User: The target is a bacterial RelE-family toxin, from a toxin-antitoxin system.

Target sequence: MNMKVVYSEVVESFIQKINSNDSGRLARTKEFFESYGFQIGPKYIKKIRESLWELRTGKIRLFLYIKGNIAFGVHILYKKSQKLPKKDIKLAVKRSETI

Starting minibinder: MTLEEAERELEELVDSGDLDRVGDLLSRFHKASKARRPPGEPASEEERQLLAELMAAMNGDDPRKAEPIPVLTDEERAALAAQ

Folding the sequences together gives this model.
Amino acid sequence: MNMKVVYSEVVESFIQKINSNDSGRLARTKEFFESYGFQIGPKYIKKIRESLWELRTGKIRLFLYIKGNIAFGVHILYKKSQKLPKKDIKLAVKRSETI
Amino acid sequence: MTLEEAERELEELVDSGDLDRVGDLLSRFHKASKARRPPGEPASEEERQLLAELMAAMNGDDPRKAEPIPVLTDEERAALAAQ
């Protein structure tokens, strides 16, 4: 039950600019999600809306548009607060429409 | 890498505060765990517990509070994804 994560160019560019500890942690969390999928639990993977999920590790939030076993990374950010990031969700939704 | 070896290494990394290397340990243990079993077979409960502890530690959470990754049927996994 393996997932496949594919990053958009925007997400790849973001990851290249962050420090190695954060990018390493994200890479390991992605590998774990690829192996265990949603079984990794709501602490690390949360549903935002239909087909749109948020992978969470440390302060990083990676929005995934998921269809079947393929998860498209469409937007990524550092967590700013405990509040729902409405602007980031709208951006992730908009980008998902071009897949 | 055995379960006991991975447990010992995690304790050392947490004790020393070298949490950045916990991610490397997670990757190594995960690979070793998969290699010990047929494809598709779930890891033992003890291995699923350690994987959860490694994830918690990597993210700065208390590994002692981690619960094992559940084993789910295909129907349960689909229901979870659809929530």
């Amino acid at each position: 039950m393996n997932m496949k994560v594919v990053y958009s160019e925007v997400v790849e560019s973001f990851i290249q600019k962050i420090n190695s500890n954060d990018s390493g942690r994200l890479a390991r969390t992605k590998e774990f999600f690829e192996s265990y999928g949603f079984q990794i639990g709501p602490k690390y993977i949360k549903k935002i809306r239909e087909s749109l999920w948020e992978l969470r590790t440390g302060k990083i939030r990676l929005f995934l548009y998921i269809k079947g076993n393929i998860a498209f990374g469409v937007h990524i950010l550092y967590k700013k607060s405990q509040k729902l990031p409405k602007k980031d969700i709208k951006l992730a939704v908009k980008r998902s429409e071009t897949i | 890498m055995t379960l006991e070896e991975a447990e010992r290494e995690l304790e050392e990394l947490v004790d020393s505060g070298d949490l950045d290397r916990v991610g490397d340990l997670l990757s190594r243990f995960h690979k070793a765990s998969k290699a010990r079993r047929p494809p598709g077979e779930p890891a033992s409960e003890e291995e699923r517990q350690l994987l959860a502890e490694l994830m918690a530690a990597m993210n700065g959470d208390d590994p002692r509070k981690a619960e094992p990754i559940p084993v789910l049927t295909d129907e349960e996994r689909a229901a979870l994804a659809a929530q």

All structures and binding effects here are computed predictions, not experimental measurements.

In the binder, Asp20 in helix 2 grazes target Asn21, and Leu80 in helix 4 rests on target Phe38. Which way does D20N+L80E shift affinity?

Model: Downward; predicted affinity drops, and the starting design remains the baseline. The variant has no reliable pose to inspect. A charged glutamate may be a poor partner for the Phe38 ring, though either replacement could be responsible.

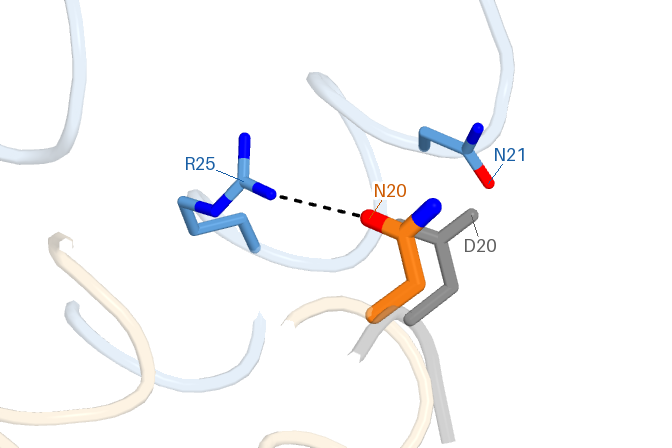
D20N near target Asn21 and Arg25, with the old side chain gray, the new one orange and target residues blue. Only one of the repeated predictions is pictured each time, with dashes for its possible hydrogen bonds; the description keeps to bonds found in a majority of the models.

User: Binder Met55 in helix 3 lies against target Phe32 and Tyr44, while loop residue Val71 brushes target Gln39. What does M55I+V71Q do to complex formation?

Model: It is predicted to be strongly disfavoured, with no convincing placement of the binder. Isoleucine branches close to the backbone and may fit against those rings less well than flexible methionine, but V71Q could contribute.

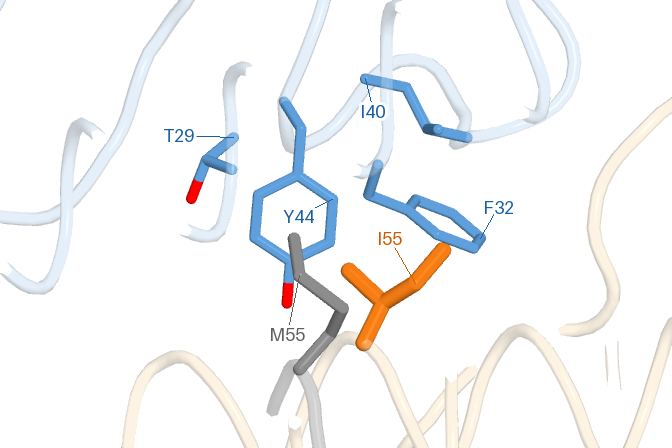
M55I among target Thr29, Phe32, Ile40 and Tyr44.

User: Binder Met58 in helix 3 contacts target Arg25 and Arg28, with a backbone hydrogen bond to Arg25. Binder Arg77 in helix 4 meets target Met1. What would you expect M58F+R77W to do to binding strength?

Model: I would expect it to weaken binding. The pose is uncertain, so I can only suggest that rigid rings fit poorly where flexible chains sat.

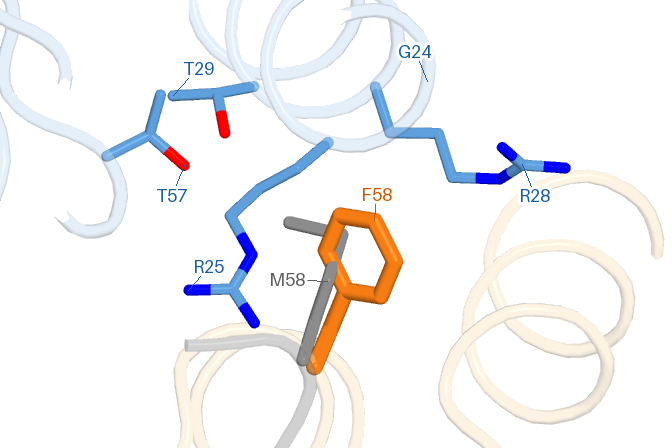
M58F beside target Arg25, Arg28, Thr29 and Thr57.

User: Binder Asp24 in helix 2 forms a salt bridge with target Arg28, and loop residue Leu72 leans on target Gln39. In which direction does D24H+L72I move affinity?

Model: Upward; predicted affinity rises, and this variant becomes the baseline. Binder Ile72 keeps the Gln39 contact, while His24 only skims Arg28. The design improves despite losing a salt bridge, which these contacts do not explain.

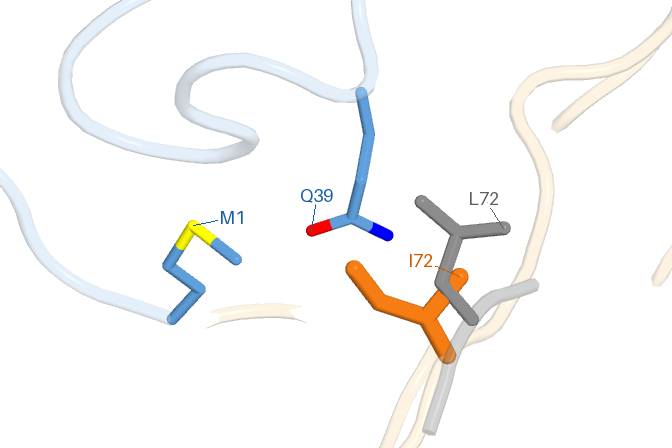
L72I with target Met1 and Gln39.

User: Binder His24 now skims target Arg28, and Leu26, also in helix 2, has no consistent target contact. How does H24D+L26F affect complex formation?

Model: It is predicted to be heavily disfavoured, and no dependable pose emerges. Restoring aspartate may undo the earlier gain, or phenylalanine may crowd the interface; the pair cannot separate these possibilities.

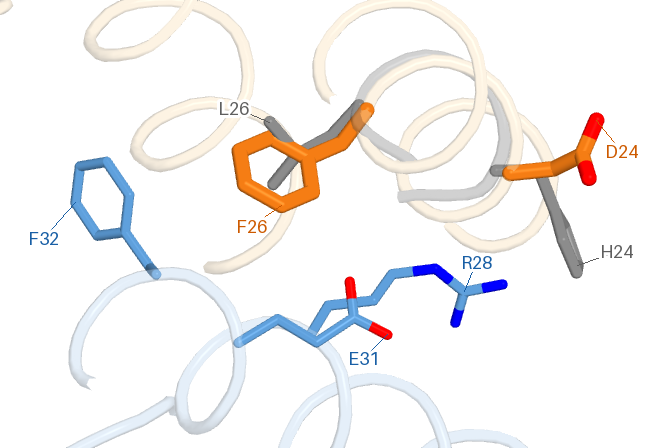
H24D+L26F near target Arg28, Glu31 and Phe32.

User: What would L26F alone, at that same largely disengaged leucine, do to binding strength?

Model: It is predicted to weaken binding. Binder Phe26 reaches target Arg28 and Phe32, so added contact need not mean a better fit. The loss is smaller than with H24D included, suggesting that histidine suits position 24 better than aspartate.

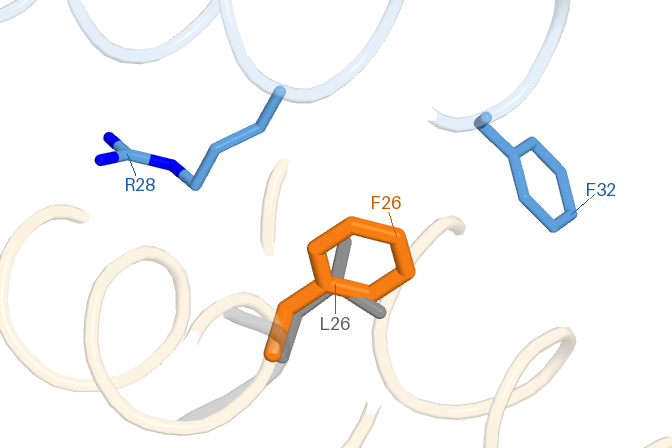
L26F with target Arg28 and Phe32.

User: Binder His30 in helix 2 hydrogen-bonds to target Ser35, and Leu51 in helix 3 sits against target Phe32 and Tyr36. Which way does H30L+L51W shift affinity?

Model: Sharply downward in the prediction, with the binding arrangement unresolved. A leucine side chain cannot make the hydrogen bond, and tryptophan may be too large for the space beside the two rings.

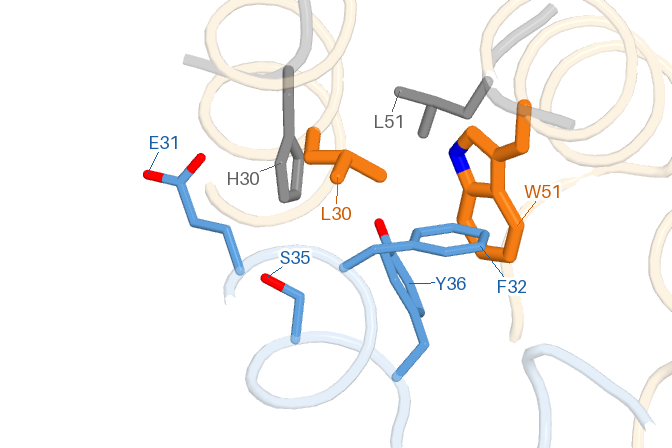
H30L+L51W beside target Glu31, Phe32, Ser35 and Tyr36.

User: Ala43, in a binder loop, just reaches target Tyr36. Predict the effect of A43L on complex formation.

Model: It is predicted to be disfavoured. Binder Leu43 settles against Tyr36, His30 gains a hydrogen bond to that tyrosine, and Asn59 gains packing with target Thr57. However, binder Ile69 loses Tyr36, and Asp20 loses its packing with target Asn21. The larger side chain seems to rearrange the interface at a net cost.

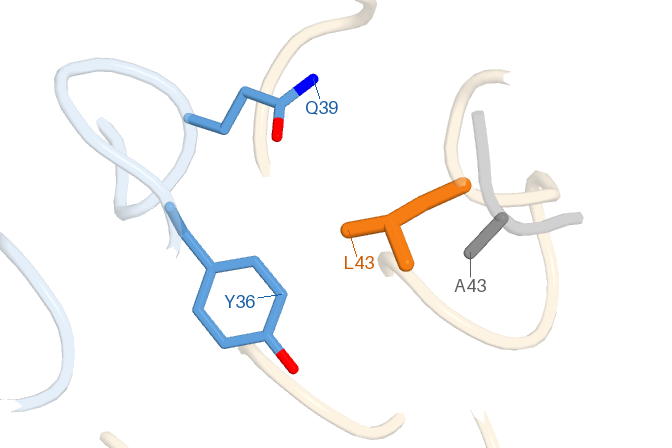
A43L near target Tyr36 and Gln39, with the old binder laid onto the new pose.

User: Binder Met55 contacts target Phe32 and Tyr44, and the terminal Gln83 lightly touches target Lys47 and Trp53. What do you expect from M55I+Q83E for binding strength?

Model: Much weaker predicted binding, without a trustworthy pose. Both variants containing M55I fare very badly, which casts suspicion on isoleucine there, although neither isolates it.

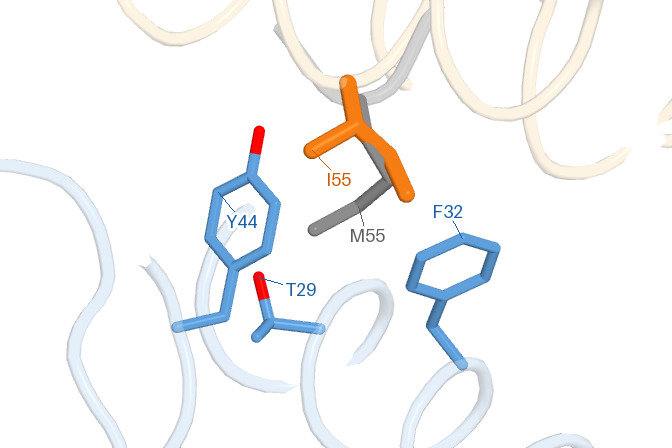
M55I near target Thr29, Phe32 and Tyr44, with the variant laid onto the baseline pose.

User: Binder Met58 lies along target Arg25 and Arg28, and Ala81 in helix 4 touches target Phe38. Where does M58Y+A81L take affinity?

Model: Far downward, by prediction, and the new contacts cannot be assigned. This is another loss involving a ring at position 58, though leucine could also overfill the space next to Phe38.

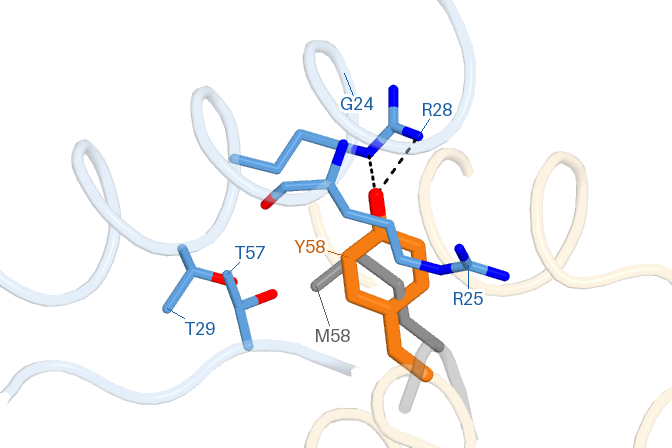
M58Y beside target Arg25, Arg28, Thr29 and Thr57.

User: Binder Met55 still meets target Phe32 and Tyr44, and Ile72 meets target Gln39. What does M55F+I72L do to complex formation?

Model: It is predicted to be strongly favoured, making this the new baseline. Binder Phe55 keeps both aromatic partners and adds target Thr29 and Ile40, while Leu72 retains Gln39. Binder Leu26 now packs against target Phe32, and Asn59 against target Tyr44 and Thr57. A flat, hydrophobic ring plausibly fills this largely nonpolar patch better than methionine, though the return to Leu72 may share in the gain.

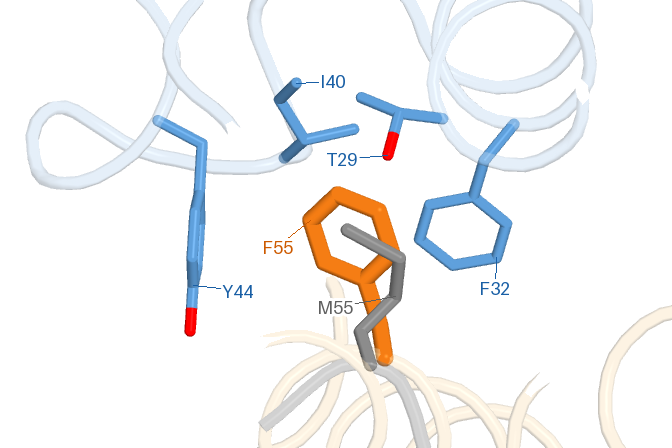
M55F among target Thr29, Phe32, Ile40 and Tyr44.

User: Binder Phe55 occupies that patch, while His30 touches target Phe32 and Tyr36 and hydrogen-bonds to target Ser35. How would H30Y+F55L change binding strength?

Model: It is expected to weaken binding greatly, and no clear pose results. Leucine may underfill the patch, and the longer tyrosine may be unable to reproduce histidine's hydrogen bond.

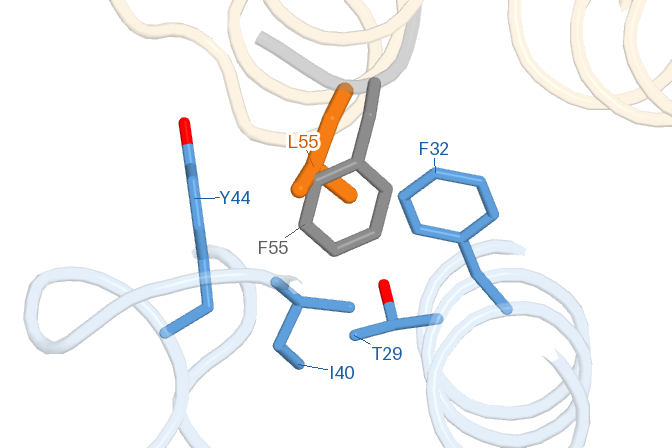
F55L with target Thr29, Phe32, Ile40 and Tyr44.

User: Binder Gly23 in helix 2 makes glancing contact with target Arg28. Which way does G23A shift affinity?

Model: Downward; predicted affinity falls steeply. Binder Ala23 only brushes target Arg25 and Arg28. Alanine normally stabilizes a helix relative to glycine, so the likely problem is space: even a methyl group may hinder a close approach to these arginines.

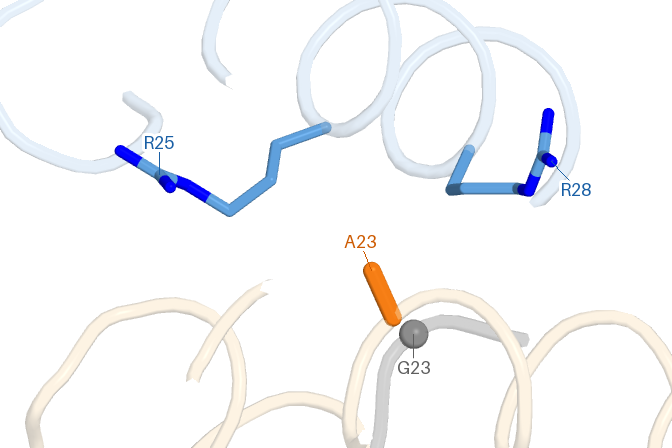
G23A near target Arg25 and Arg28.

User: Ile69, in a binder loop, contacts target Phe32, Tyr36 and Gln39, and binder Arg77 grazes target Met1 and Gln39. Predict the effect of I69V+R77V on complex formation.

Model: It is predicted to be strongly disfavoured. Binder Val69 keeps both rings but loses Gln39, Val77 rests on Met1, and Met58 gains target Thr29. Binder His30 loses both its Phe32 contact and its hydrogen bond to target Ser35. Shortening residue 69 may loosen the surrounding interface, though R77V cannot be ruled out.

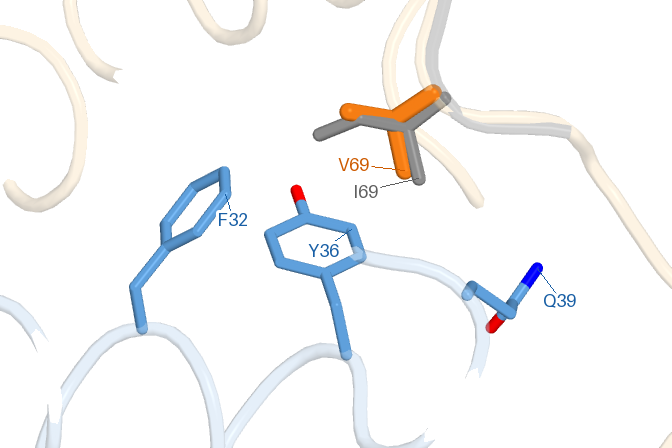
I69V beside target Phe32, Tyr36 and Gln39.

User: Binder Asn59 in helix 3 lies against target Tyr44 and Thr57, hydrogen-bonding to Thr57 and the backbone of target Gly58. With Ile69 placed as before, what would N59G+I69V do to binding strength?

Model: Predicted binding is much weaker, and the binder finds no well-defined position. Glycine removes the side-chain amide and can destabilize a helix, which may compound any cost of the shorter valine.

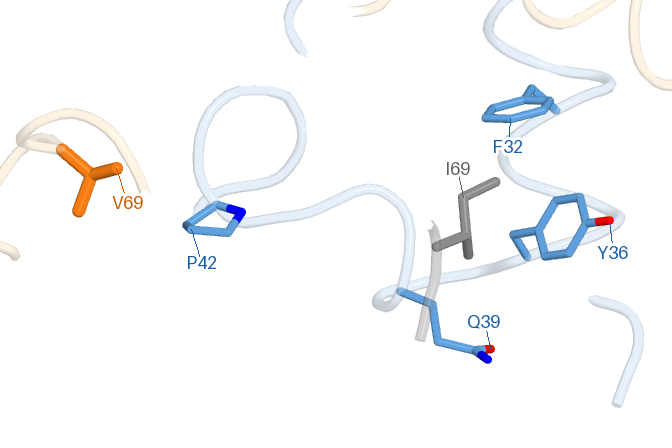
I69V near target Phe32, Tyr36, Gln39 and Pro42, with the variant laid onto the baseline pose.

User: Binder His24 skims target Arg28, and Phe55 spans target Thr29, Phe32, Ile40 and Tyr44. In which direction does H24D+F55L move affinity?

Model: Downward, by a large predicted margin. Binder Leu55 holds Phe32 and Tyr44 but loses Thr29 and Ile40, and Asp24 does not recover its salt bridge. Binder Met58 picks up Thr29, while His30 loses target Tyr36. This fits a need for phenylalanine's reach, although H24D probably costs something too.

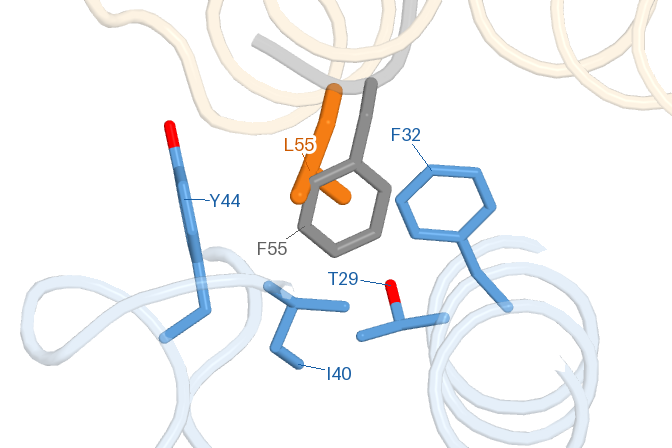
F55L among target Thr29, Phe32, Ile40 and Tyr44.

User: Binder His24 still skims target Arg28, and Asn59 hydrogen-bonds to target Thr57 and Gly58. How does H24Y+N59K affect complex formation?

Model: It is predicted to be heavily disfavoured, with no pose firm enough to read. Long, charged lysine is probably a poor substitute for a compact amide that both donates and accepts hydrogen bonds. The tyrosine's share is unknown.

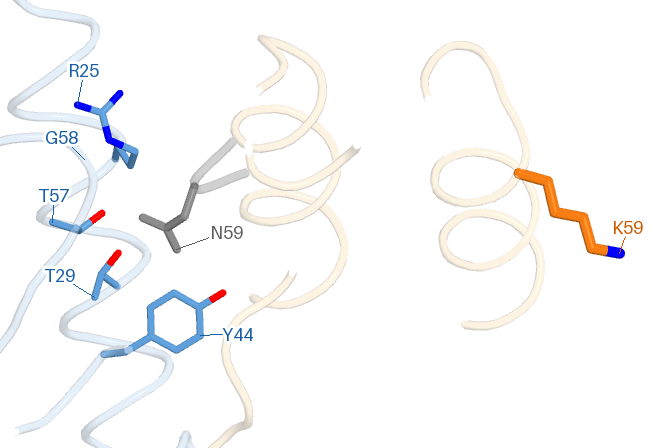
N59K near target Tyr44, Thr57 and Gly58, with the variant laid onto the baseline pose.

User: Binder Glu53 in helix 3 makes no lasting contact with the target. What would E53Q do to binding strength, if anything?

Model: It is predicted to strengthen binding, and the variant becomes the baseline. Binder Gln53 has no lasting contact either, but Met58 gains target Thr29. Removing a negative charge may help indirectly; the contacts do not settle it, since the same gain appears in losing variants.

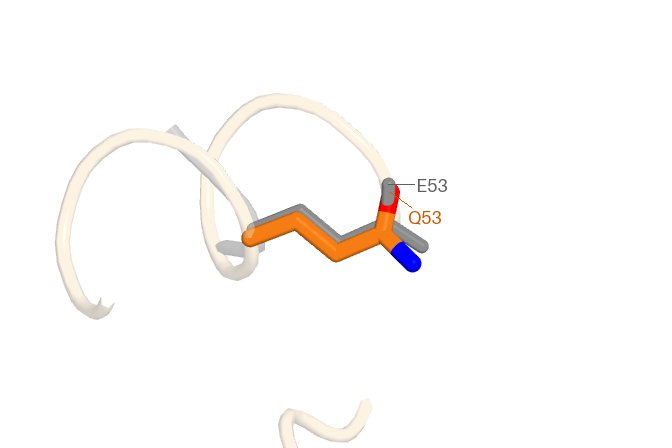
E53Q, with no target residue close enough to be drawn.

User: Binder Leu72 rests on target Gln39. Which way does L72M shift affinity?

Model: Neither direction; predicted affinity is about the same, so the baseline keeps leucine. Binder Met72 retains Gln39, while the backbone hydrogen bonds from binder Met58 to target Arg25 and from binder Ala82 to target Lys47 disappear. The position seems to tolerate different nonpolar chains of similar size.

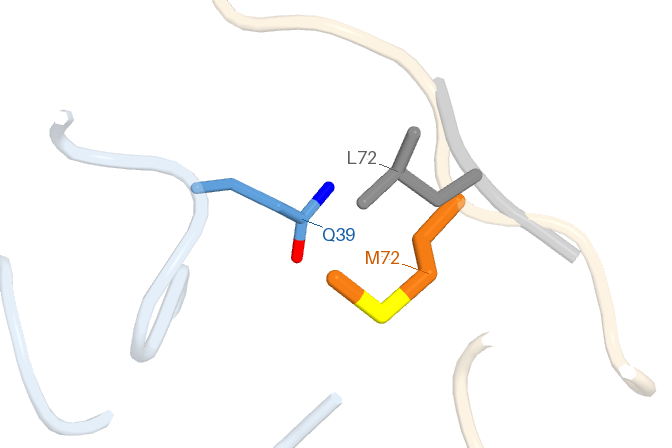
L72M beside target Gln39.

User: Which design is best overall?

Model: The one carrying D24H+E53Q+M55F, which is predicted to bind far better than the start and has a confidently modelled interface. Position 72 is back to its original leucine.

Final sequence: MTLEEAERELEELVDSGDLDRVGHLLSRFHKASKARRPPGEPASEEERQLLAQLFAAMNGDDPRKAEPIPVLTDEERAALAAQ

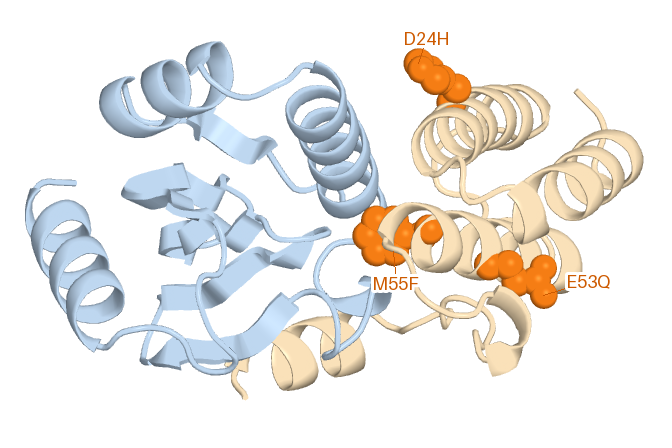
The whole final complex, with the target pale blue, the binder pale orange and the side chains that differ from the start as orange spheres.

User: What does this target want from a binder?

Model: The predictions favour a hydrophobic centre around target Phe32. Phenylalanine at binder position 55 also reaches target Thr29, Ile40 and Tyr44, while the aliphatic binder residues Leu51 and Ile69 cover target Phe32 and Tyr36. Further out, a medium-sized nonpolar residue at 72 meets target Gln39, and binder Leu80 and Ala81 cover target Phe38.

Around that centre, they favour compact hydrogen-bonding side chains: binder His30 for target Ser35, and binder Asn59 for target Thr57 and Gly58. Binder Asp20 and Asp61 form salt bridges with target Arg25 and Lys43, respectively. Beside target Arg25 and Arg28, the preferred binder residues are glycine at 23, histidine over aspartate at 24, and flexible methionine at 58. Away from the contacts, glutamine does better than glutamate at 53.

The clearest things to avoid are G23A, L26F and A43L, each of which adds bulk and lowers predicted affinity on its own. Isoleucine or leucine at 55, rings at 58, valine at 69 and replacements of His30 or Asn59 also look unfavourable, though that evidence comes only from paired replacements.